Substitutions in a minibinder against a Thermococcus PIN domain protein

The target is a putative nucleic acid-binding protein from Thermococcus that contains a PIN domain.

Target sequence: MIVIDASVLAKYVLIEPGWEEVEKLLMGDAVSLDYALAEVSNALWKHHVLYGEISREEFERRSKVIDFLPNVILLEDGTNYLTEAGKIAVEHRIPIYDALYIAQALKYGKLATADEKQGKIAEKLGVEVVYL

Starting binder sequence: GPEEAMKALIDSLKELAGKLAKLHNDATDPDLADKVPKQIARALRGINKLEEIIDDGEAGTPEGKAEYERVKADFDRIFAAYKRLVAEYKRLNQ

In silico complex, binder last:
């Protein structure tokens, strides 16, 4: 099992460079959090509303890809990780939402992330990190 | 034209992914349920490949046409797998 954070899932949904490597992870034993769906939805919203990089039609088409993610990746209840995430967030001075994926990755031993800061904290805690 | 053909295949892949998702949600047998996610992921890969080609303006190129044919073949394989999975589902629920 490898934990896939919201940054990696966003690459897949936005069809950003590297999305094909994310697809390979999704074909394996991948896990994430239910919170990731909201985060990826917000990233798609930003690309339409704030950045103007995708049309309304593209936003709607790619939003439907998010609807399928529960059927292709195991999504655990993020509330199961809140206590451990709280400890990590305080100790490493990061937001709770970032710490949740590290807490999940402590259980599974492996994290895929596009965020170097996130990955370095996870490595310090003994998690094997794949950078995308 | 080529872009219109790709958009039609994307719509077909989305419809097929929707049918697979419903089957996944309805399946109570773990062996059956475990067979479905990979088919959905294959459908989503096809959608992403075609959308990338359209976004890059490459639908009419030889490379775009070759990828269209590969995704179309994948659609046929996914659809065949879907039909077999539905038959298995109905048999298990008799």
């Amino acid at each position: 099992m490898i934990v896939i954070d919201a940054s990696v899932l966003a690459k897949y949904v936005l069809i950003e460079p590297g999305w094909e490597e994310v697809e390979k992870l999704l074909m394996g034993d991948a896990v994430s959090l239910d919170y990731a769906l909201a985060e990826v939805s917000n990233a798609l919203w930003k690309h339409h509303v704030l950045y103007g990089e995708i049309s309304r039609e593209e936003f709607e088409r790619r939003s439907k890809v998010i609807d399928f993610l529960p059927n292709v990746i195991l999504l655990e209840d993020g509330t199961n990780y809140l206590t451990e995430a709280g400890k990590i967030a305080v100790e490493h001075r990061i937001p709770i939402y970032d710490a949740l994926y590290i807490a999940q990755a402590l259980k599974y031993g492996k994290l895929a992330t596009a965020d170097e800061k996130q990955g370095k904290i996870a490595e310090k805690l003994g998690v094997e990190v794949v950078y995308l | 034209g080529p872009e219109e053909a790709m958009k039609a295949l994307i719509d077909s892949l989305k419809e097929l992914a929707g049918k697979l998702a419903k089957l996944h949600n309805d399946a109570t047998d773990p062996d059956l349920a475990d067979k479905v996610p990979k088919q959905i992921a294959r459908a989503l890969r096809g959608i992403n490949k075609l959308e990338e080609i359209i976004d890059d303006g490459e639908a009419g190129t030889p490379e775009g046409k070759a990828e269209y044919e590969r995704v179309k073949a994948d659609f046929d394989r996914i659809f065949a797998a879907y039909k077999r999975l539905v038959a298995e589902y109905k048999r298990l629920n008799q």

All structures and changes in binding described here are predicted by computation, not measured.

Q: What is the predicted effect of the binder substitution L44->M on binding?

A: Negative, compared with the reference, meaning the best design so far, here the starting binder. L44, on the binder's second helix, rests against target F68. Methionine keeps that contact and reaches target Y12, while binder A41 meets target M27. These gains do not explain the decline.

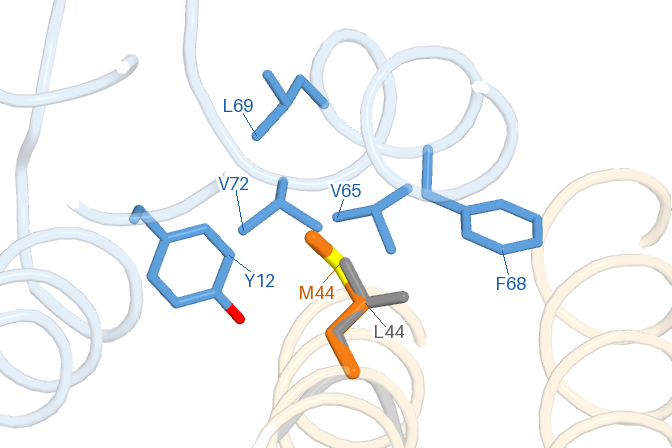
L44->M with target Y12, V65, F68, L69 and V72, showing the old side chain in gray, the new one in orange and target residues in blue. Only one of the repeated predictions is pictured each time, with dashes for its possible hydrogen bonds; the description keeps to bonds found in a majority of the models.

Q: Should the K38->W mutant bind the target worse than the reference?

A: Yes, it is predicted to bind worse. Lysine and tryptophan at this second-helix position both lie against target M27, and binder A41 now touches M27 too. The ring finds no new partner, so losing the positive charge may be the cost.

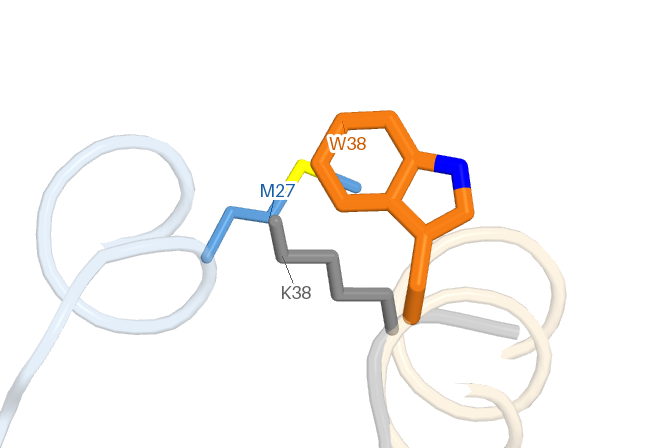
K38->W beside target M27.

Q: Statement: A17->F + D55->H would impair recognition of the target. True?

A: True, predicted recognition is severely impaired. In the reference, A17 on the first helix touches target F68, and D55 on the second lies near the like charge of target E58. The mutant cannot be placed reliably on the target. Phenylalanine may crowd F68, but the two substitutions cannot be judged separately.

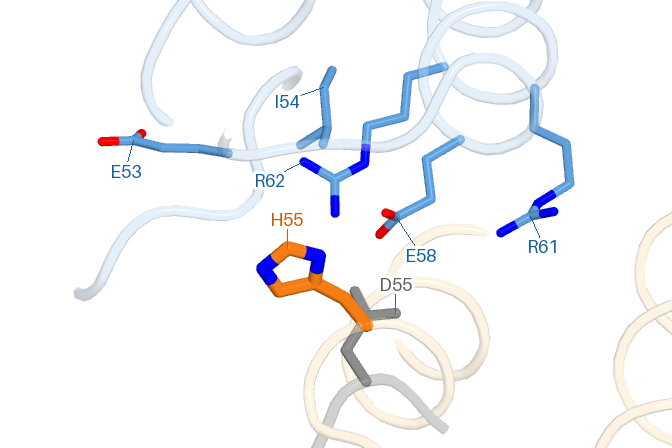
D55->H with target E53, I54, E58, R61 and R62.

Q: What is the expected effect of K38->E on binding?

A: Negative, and strongly so. Binder K38 touches target M27, but with glutamate no dependable bound arrangement emerges. Since a neutral ring hurts and an acid hurts more, this position may prefer a positive charge.

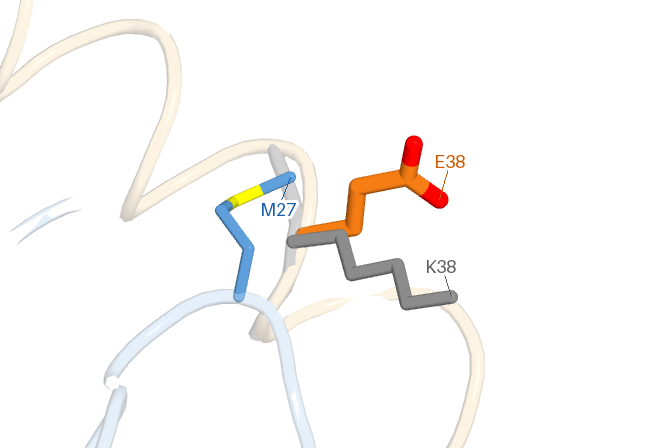
K38->E laid onto the earlier design's pose, beside target M27.

Q: Would you expect N48->L to bind worse than the reference?

A: Yes, its modelled binding is worse. N48, on the binder's second helix, hydrogen bonds to the backbone of target Y12 and touches target I15 and W19. Leucine touches all three but cannot form the bond, and binder R45 loses contact with W19. Extra nonpolar surface apparently does not compensate.

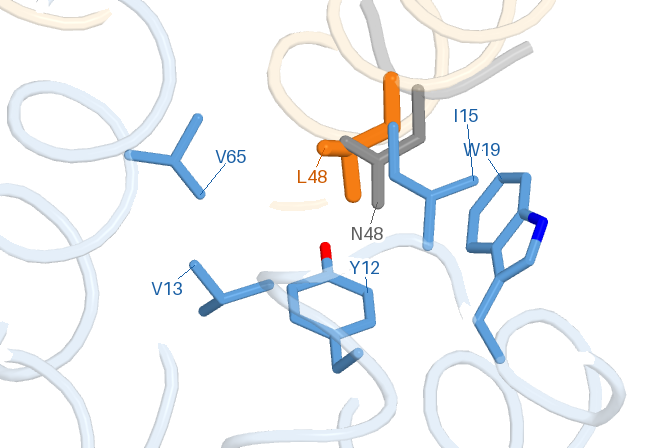
N48->L among target Y12, V13, I15, W19 and V65.

Q: N48->H would impair recognition. True?

A: True, predicted recognition is impaired. Histidine keeps the hydrogen bond to the target Y12 backbone and leans on target Y12, I15, W19 and V65, while binder A41 gains target M27. The contacts offer no clear cause, but keeping the bond is evidently not enough.

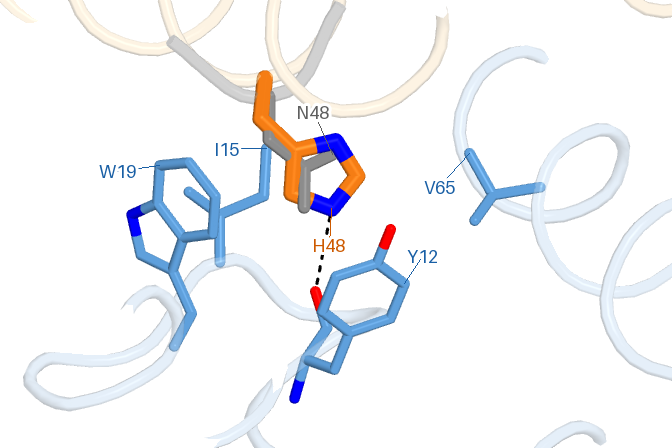
N48->H among target Y12, I15, W19 and V65.

Q: How does N48->S affect predicted binding?

A: Negatively, by a large margin. No trustworthy complex is obtained. Serine may be too short to match asparagine's contacts with target Y12, I15 and W19. Together, the three replacements suggest that both size and polarity matter here.

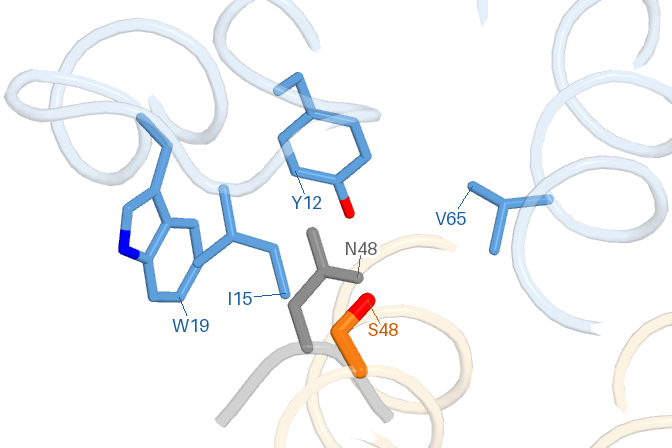
N48->S with target Y12, I15, W19 and V65.

Q: Should G18->A bind worse than the reference?

A: No, it is predicted to bind about the same. G18, on the binder's first helix, only grazes target F68. Alanine's methyl group makes fuller contact without a clear benefit, so it is not carried forward.

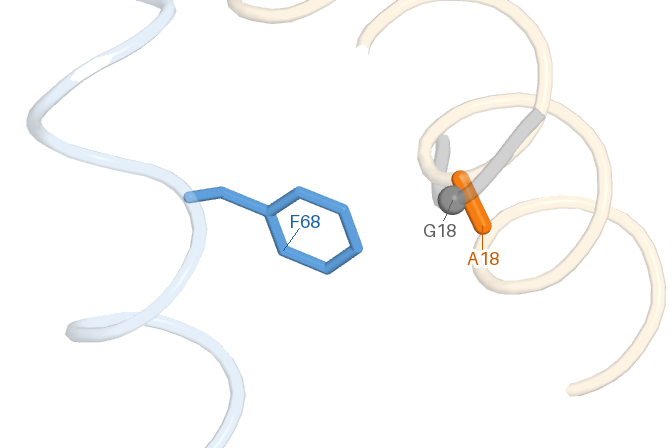
G18->A beside target F68.

Q: Statement: A21->N + H24->Q would impair recognition. True?

A: True, computed recognition is much poorer. Both new first-helix side chains hydrogen bond to target N71, and binder L44 gains target V72. However, position 21 leaves target F68, position 24 no longer nestles against N71, and binder N25 loses its bond to N71. The polar gain at 21 seems a poor exchange for the original fit.

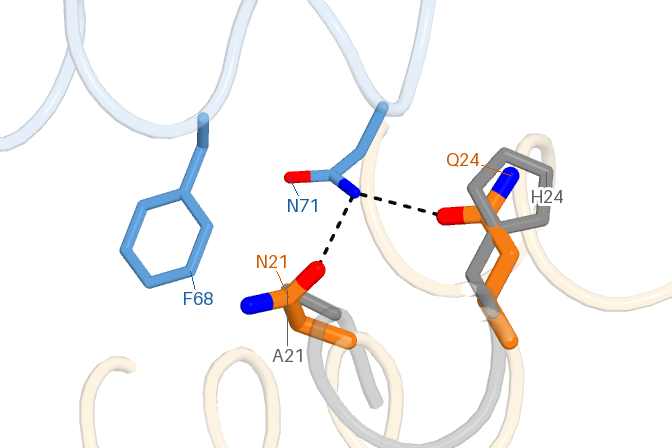
A21->N + H24->Q with target F68 and N71.

Q: What is the predicted effect of E52->D?

A: Negative, and large. E52, on the binder's second helix, touches target I15 and hydrogen bonds to target W19, despite the nearby like charge of target E20. Aspartate keeps the charge on a shorter arm. This mutant has no reliable placement, so the cause stays uncertain.

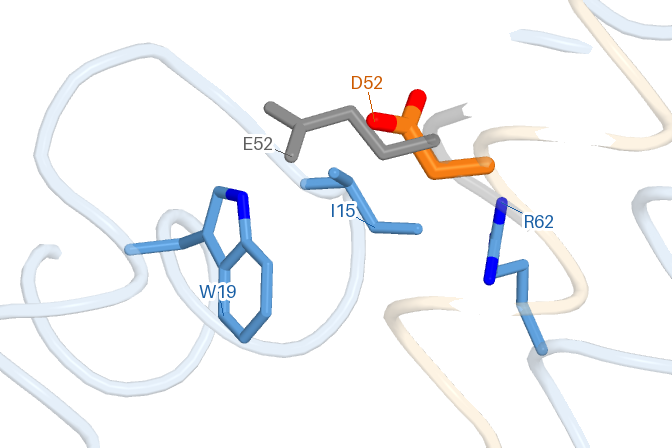
E52->D with target I15, W19 and R62.

Q: Is K14->F expected to bind worse than the reference?

A: No, it is predicted to bind far better. K14, on the binder's first helix, merely brushes target R61 and F68. Phenylalanine settles against target R61, K64, V65 and F68. Its ring probably suits the nonpolar surface formed by V65, F68 and the carbon chains of the two basic residues, whose charges would disfavor lysine. This mutant becomes the reference.

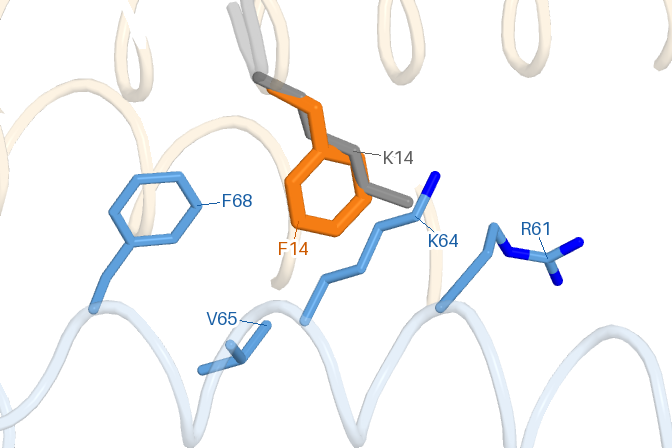
K14->F among target R61, K64, V65 and F68.

Q: A21->L + I40->A would impair recognition. True?

A: True, predicted recognition falls sharply. Leucine at 21 adds target N71 to its contact with target F68, but binder N25 loses its bond to N71. On the second helix, I40 covers target F68, N71 and V72, whereas alanine scarcely reaches V72. Crowding at 21, a gap at 40, or both could be responsible.

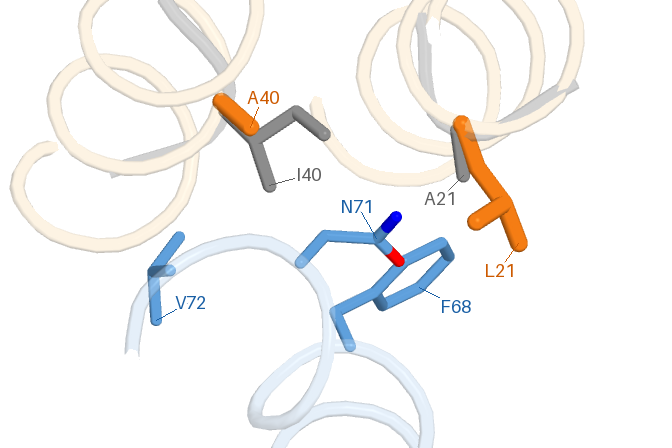
A21->L + I40->A with target F68, N71 and V72.

Q: What is the computed effect of E52->K on binding?

A: Neutral. Lysine still touches target I15 and removes the like-charge pairing with target E20. But the hydrogen bond to target W19 goes, as does the salt bridge from binder K49 to E20. Gains and losses may cancel, and the contrast with aspartate suggests that reach matters more than charge. The reference keeps E52.

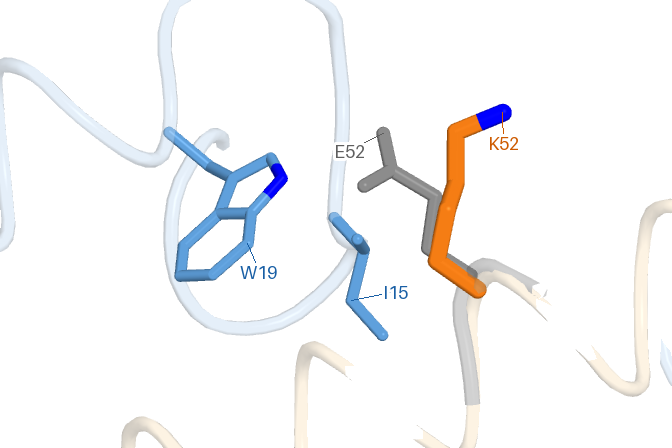
E52->K beside target I15 and W19.

Q: Should G18->L + H24->Q bind worse than the reference?

A: No, modelled binding is about the same. Leucine, like glycine, only skims target F68. Glutamine hydrogen bonds to both the side chain and backbone of target N71, while binder N25 loses its bond there, and binder A41 and L44 gain target V72. Neither substitution is kept. The tolerance of Q24 here casts suspicion on A21->N in the earlier pair, though the backgrounds differ.

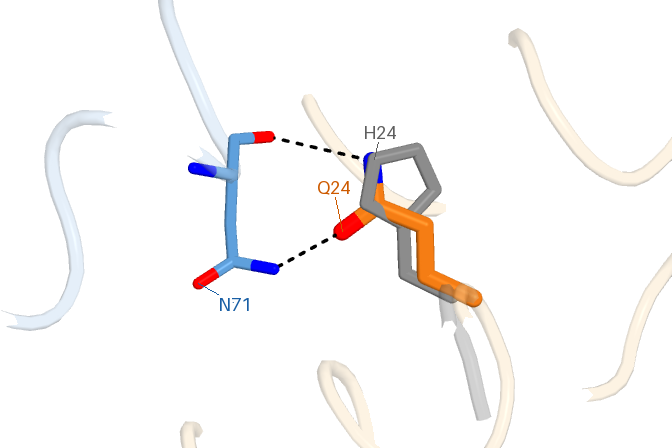
H24->Q beside target N71.

Q: Statement: E51->Y would impair recognition. True?

A: True, recognition is predicted to suffer. E51, on the binder's second helix, touches target I15 and forms a salt bridge with target R61. Tyrosine touches both but cannot pair charges. Elsewhere, binder D11 gains a bridge to R61 and binder K7 loses one to target E57. An acid at 51 seems the better match for the arginine.

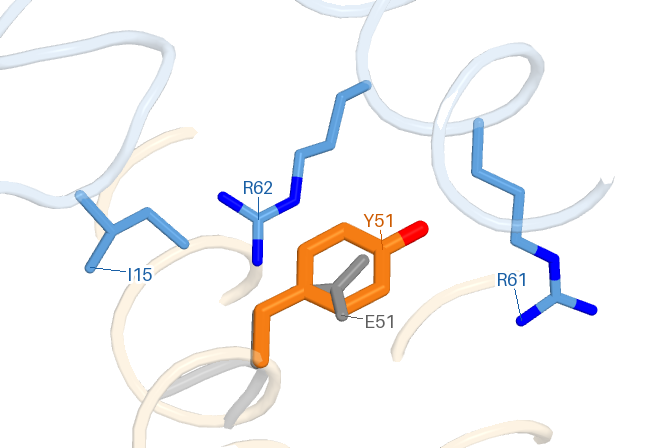
E51->Y with target I15, R61 and R62.

Q: What is the predicted effect of D55->R on binding?

A: Positive. Binder D55 forms a salt bridge with target R62 but sits near the negative target E58. Arginine gives up that bridge for one with E58 and hydrogen bonds to the backbone of target L14. Turning repulsion into attraction plausibly helps. Binder K7, I10 and N48 also gain contacts with target E57, R61 and R62 respectively, while binder E51 lies less closely against R61. R55 joins F14 in the reference.

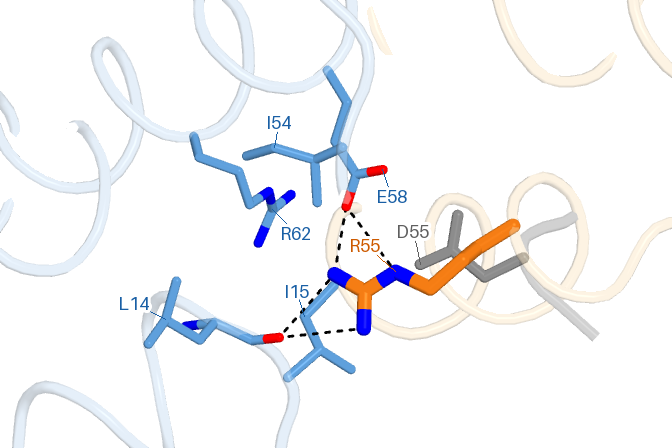
D55->R with target L14, I15, I54, E58 and R62.

Q: Would you expect R42->L + E51->D to bind worse than the reference?

A: No, predicted binding is about the same. On the second helix, leucine makes firmer contact with target M27 than arginine does. Aspartate retains the salt bridges to target R61 and R62 while withdrawing from target I15 and E58, and binder R45 leaves target W19. This fits a need for negative charge at 51 more than for length. Neither substitution is carried forward.

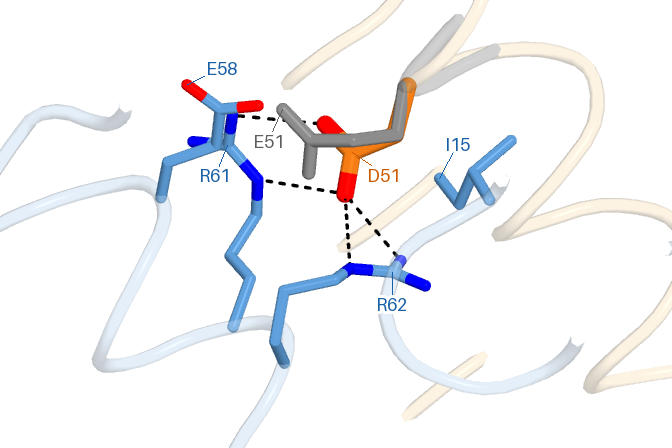
E51->D with target I15, E58, R61 and R62.

Q: S12->A would impair recognition. True?

A: Not true; predicted recognition stays steady. Neither serine nor alanine at this first-helix position makes lasting contact with the target, and the reference is unchanged.

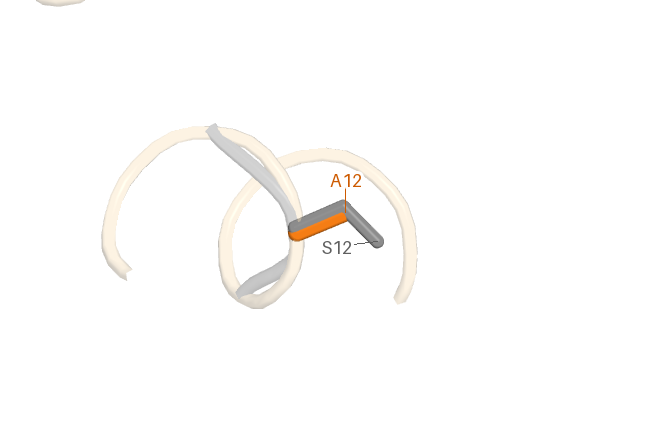
S12->A, with no target residue close enough to be drawn.

Q: What is the expected effect of P37->R + A41->I on binding?

A: Positive. Both sit on the binder's second helix. Proline hardly reaches target N71 and V72, whereas arginine lies against V72 and hydrogen bonds to the backbone of target L26, M27, G28 and V72. Isoleucine extends alanine's contact with M27 to target E23, L26 and V72. Backbone bonding and fuller nonpolar burial could each help, and their shares cannot be separated. Among other shifts, binder R45 trades target W19 for a salt bridge with target E20, and binder N48 loses its bond to target Y12. Both substitutions are kept.

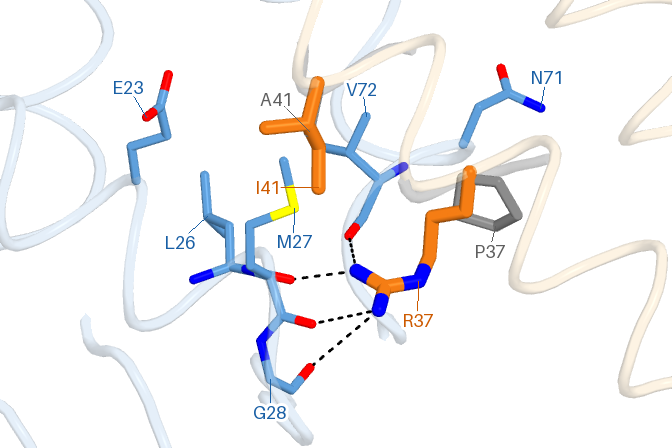
P37->R + A41->I with target E23, L26, M27, G28, N71 and V72.

The best design overall carries K14->F + P37->R + A41->I + D55->R. It is predicted to bind far better than the starting binder, and its interface is modelled with confidence.

Final binder sequence: GPEEAMKALIDSLFELAGKLAKLHNDATDPDLADKVRKQIIRALRGINKLEEIIRDGEAGTPEGKAEYERVKADFDRIFAAYKRLVAEYKRLNQ

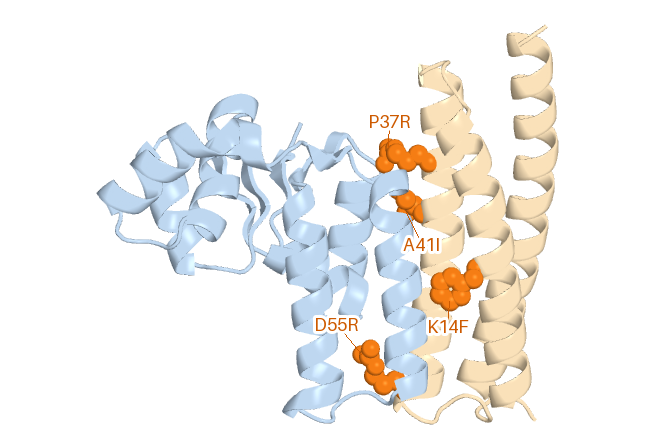
The whole final complex, with the target in pale blue, the binder in pale orange and side chains that differ from the start as orange spheres.

For this target, the predictions favor nonpolar cover around target V65, F68 and V72. The clearest single gain is an aromatic ring at binder position 14, with binder I40 and L44 also covering F68. Alanine is the safer choice at binder 17 and 21, although the evidence against larger residues there, and against shrinking I40, comes only from paired substitutions. Binder H24 and N25 supply hydrogen bonds to target N71.

Along the binder's second helix, the predictions favor R37 and I41 together against the region around target M27, with lysine retained at 38. They also favor asparagine at 48, an acid at 51 facing target R61 and R62, a long side chain at 52 reaching target I15, and arginine at 55 opposite target E58.

In the binder, they argue against an acid or tryptophan at 38, methionine at 44, leucine, histidine or serine at 48, tyrosine at 51 and aspartate at 52. The changes tried at 12, 18 and 42 bring no clear benefit. Added contacts alone are a poor guide, since several mutants touch more of the target and are still predicted to bind worse.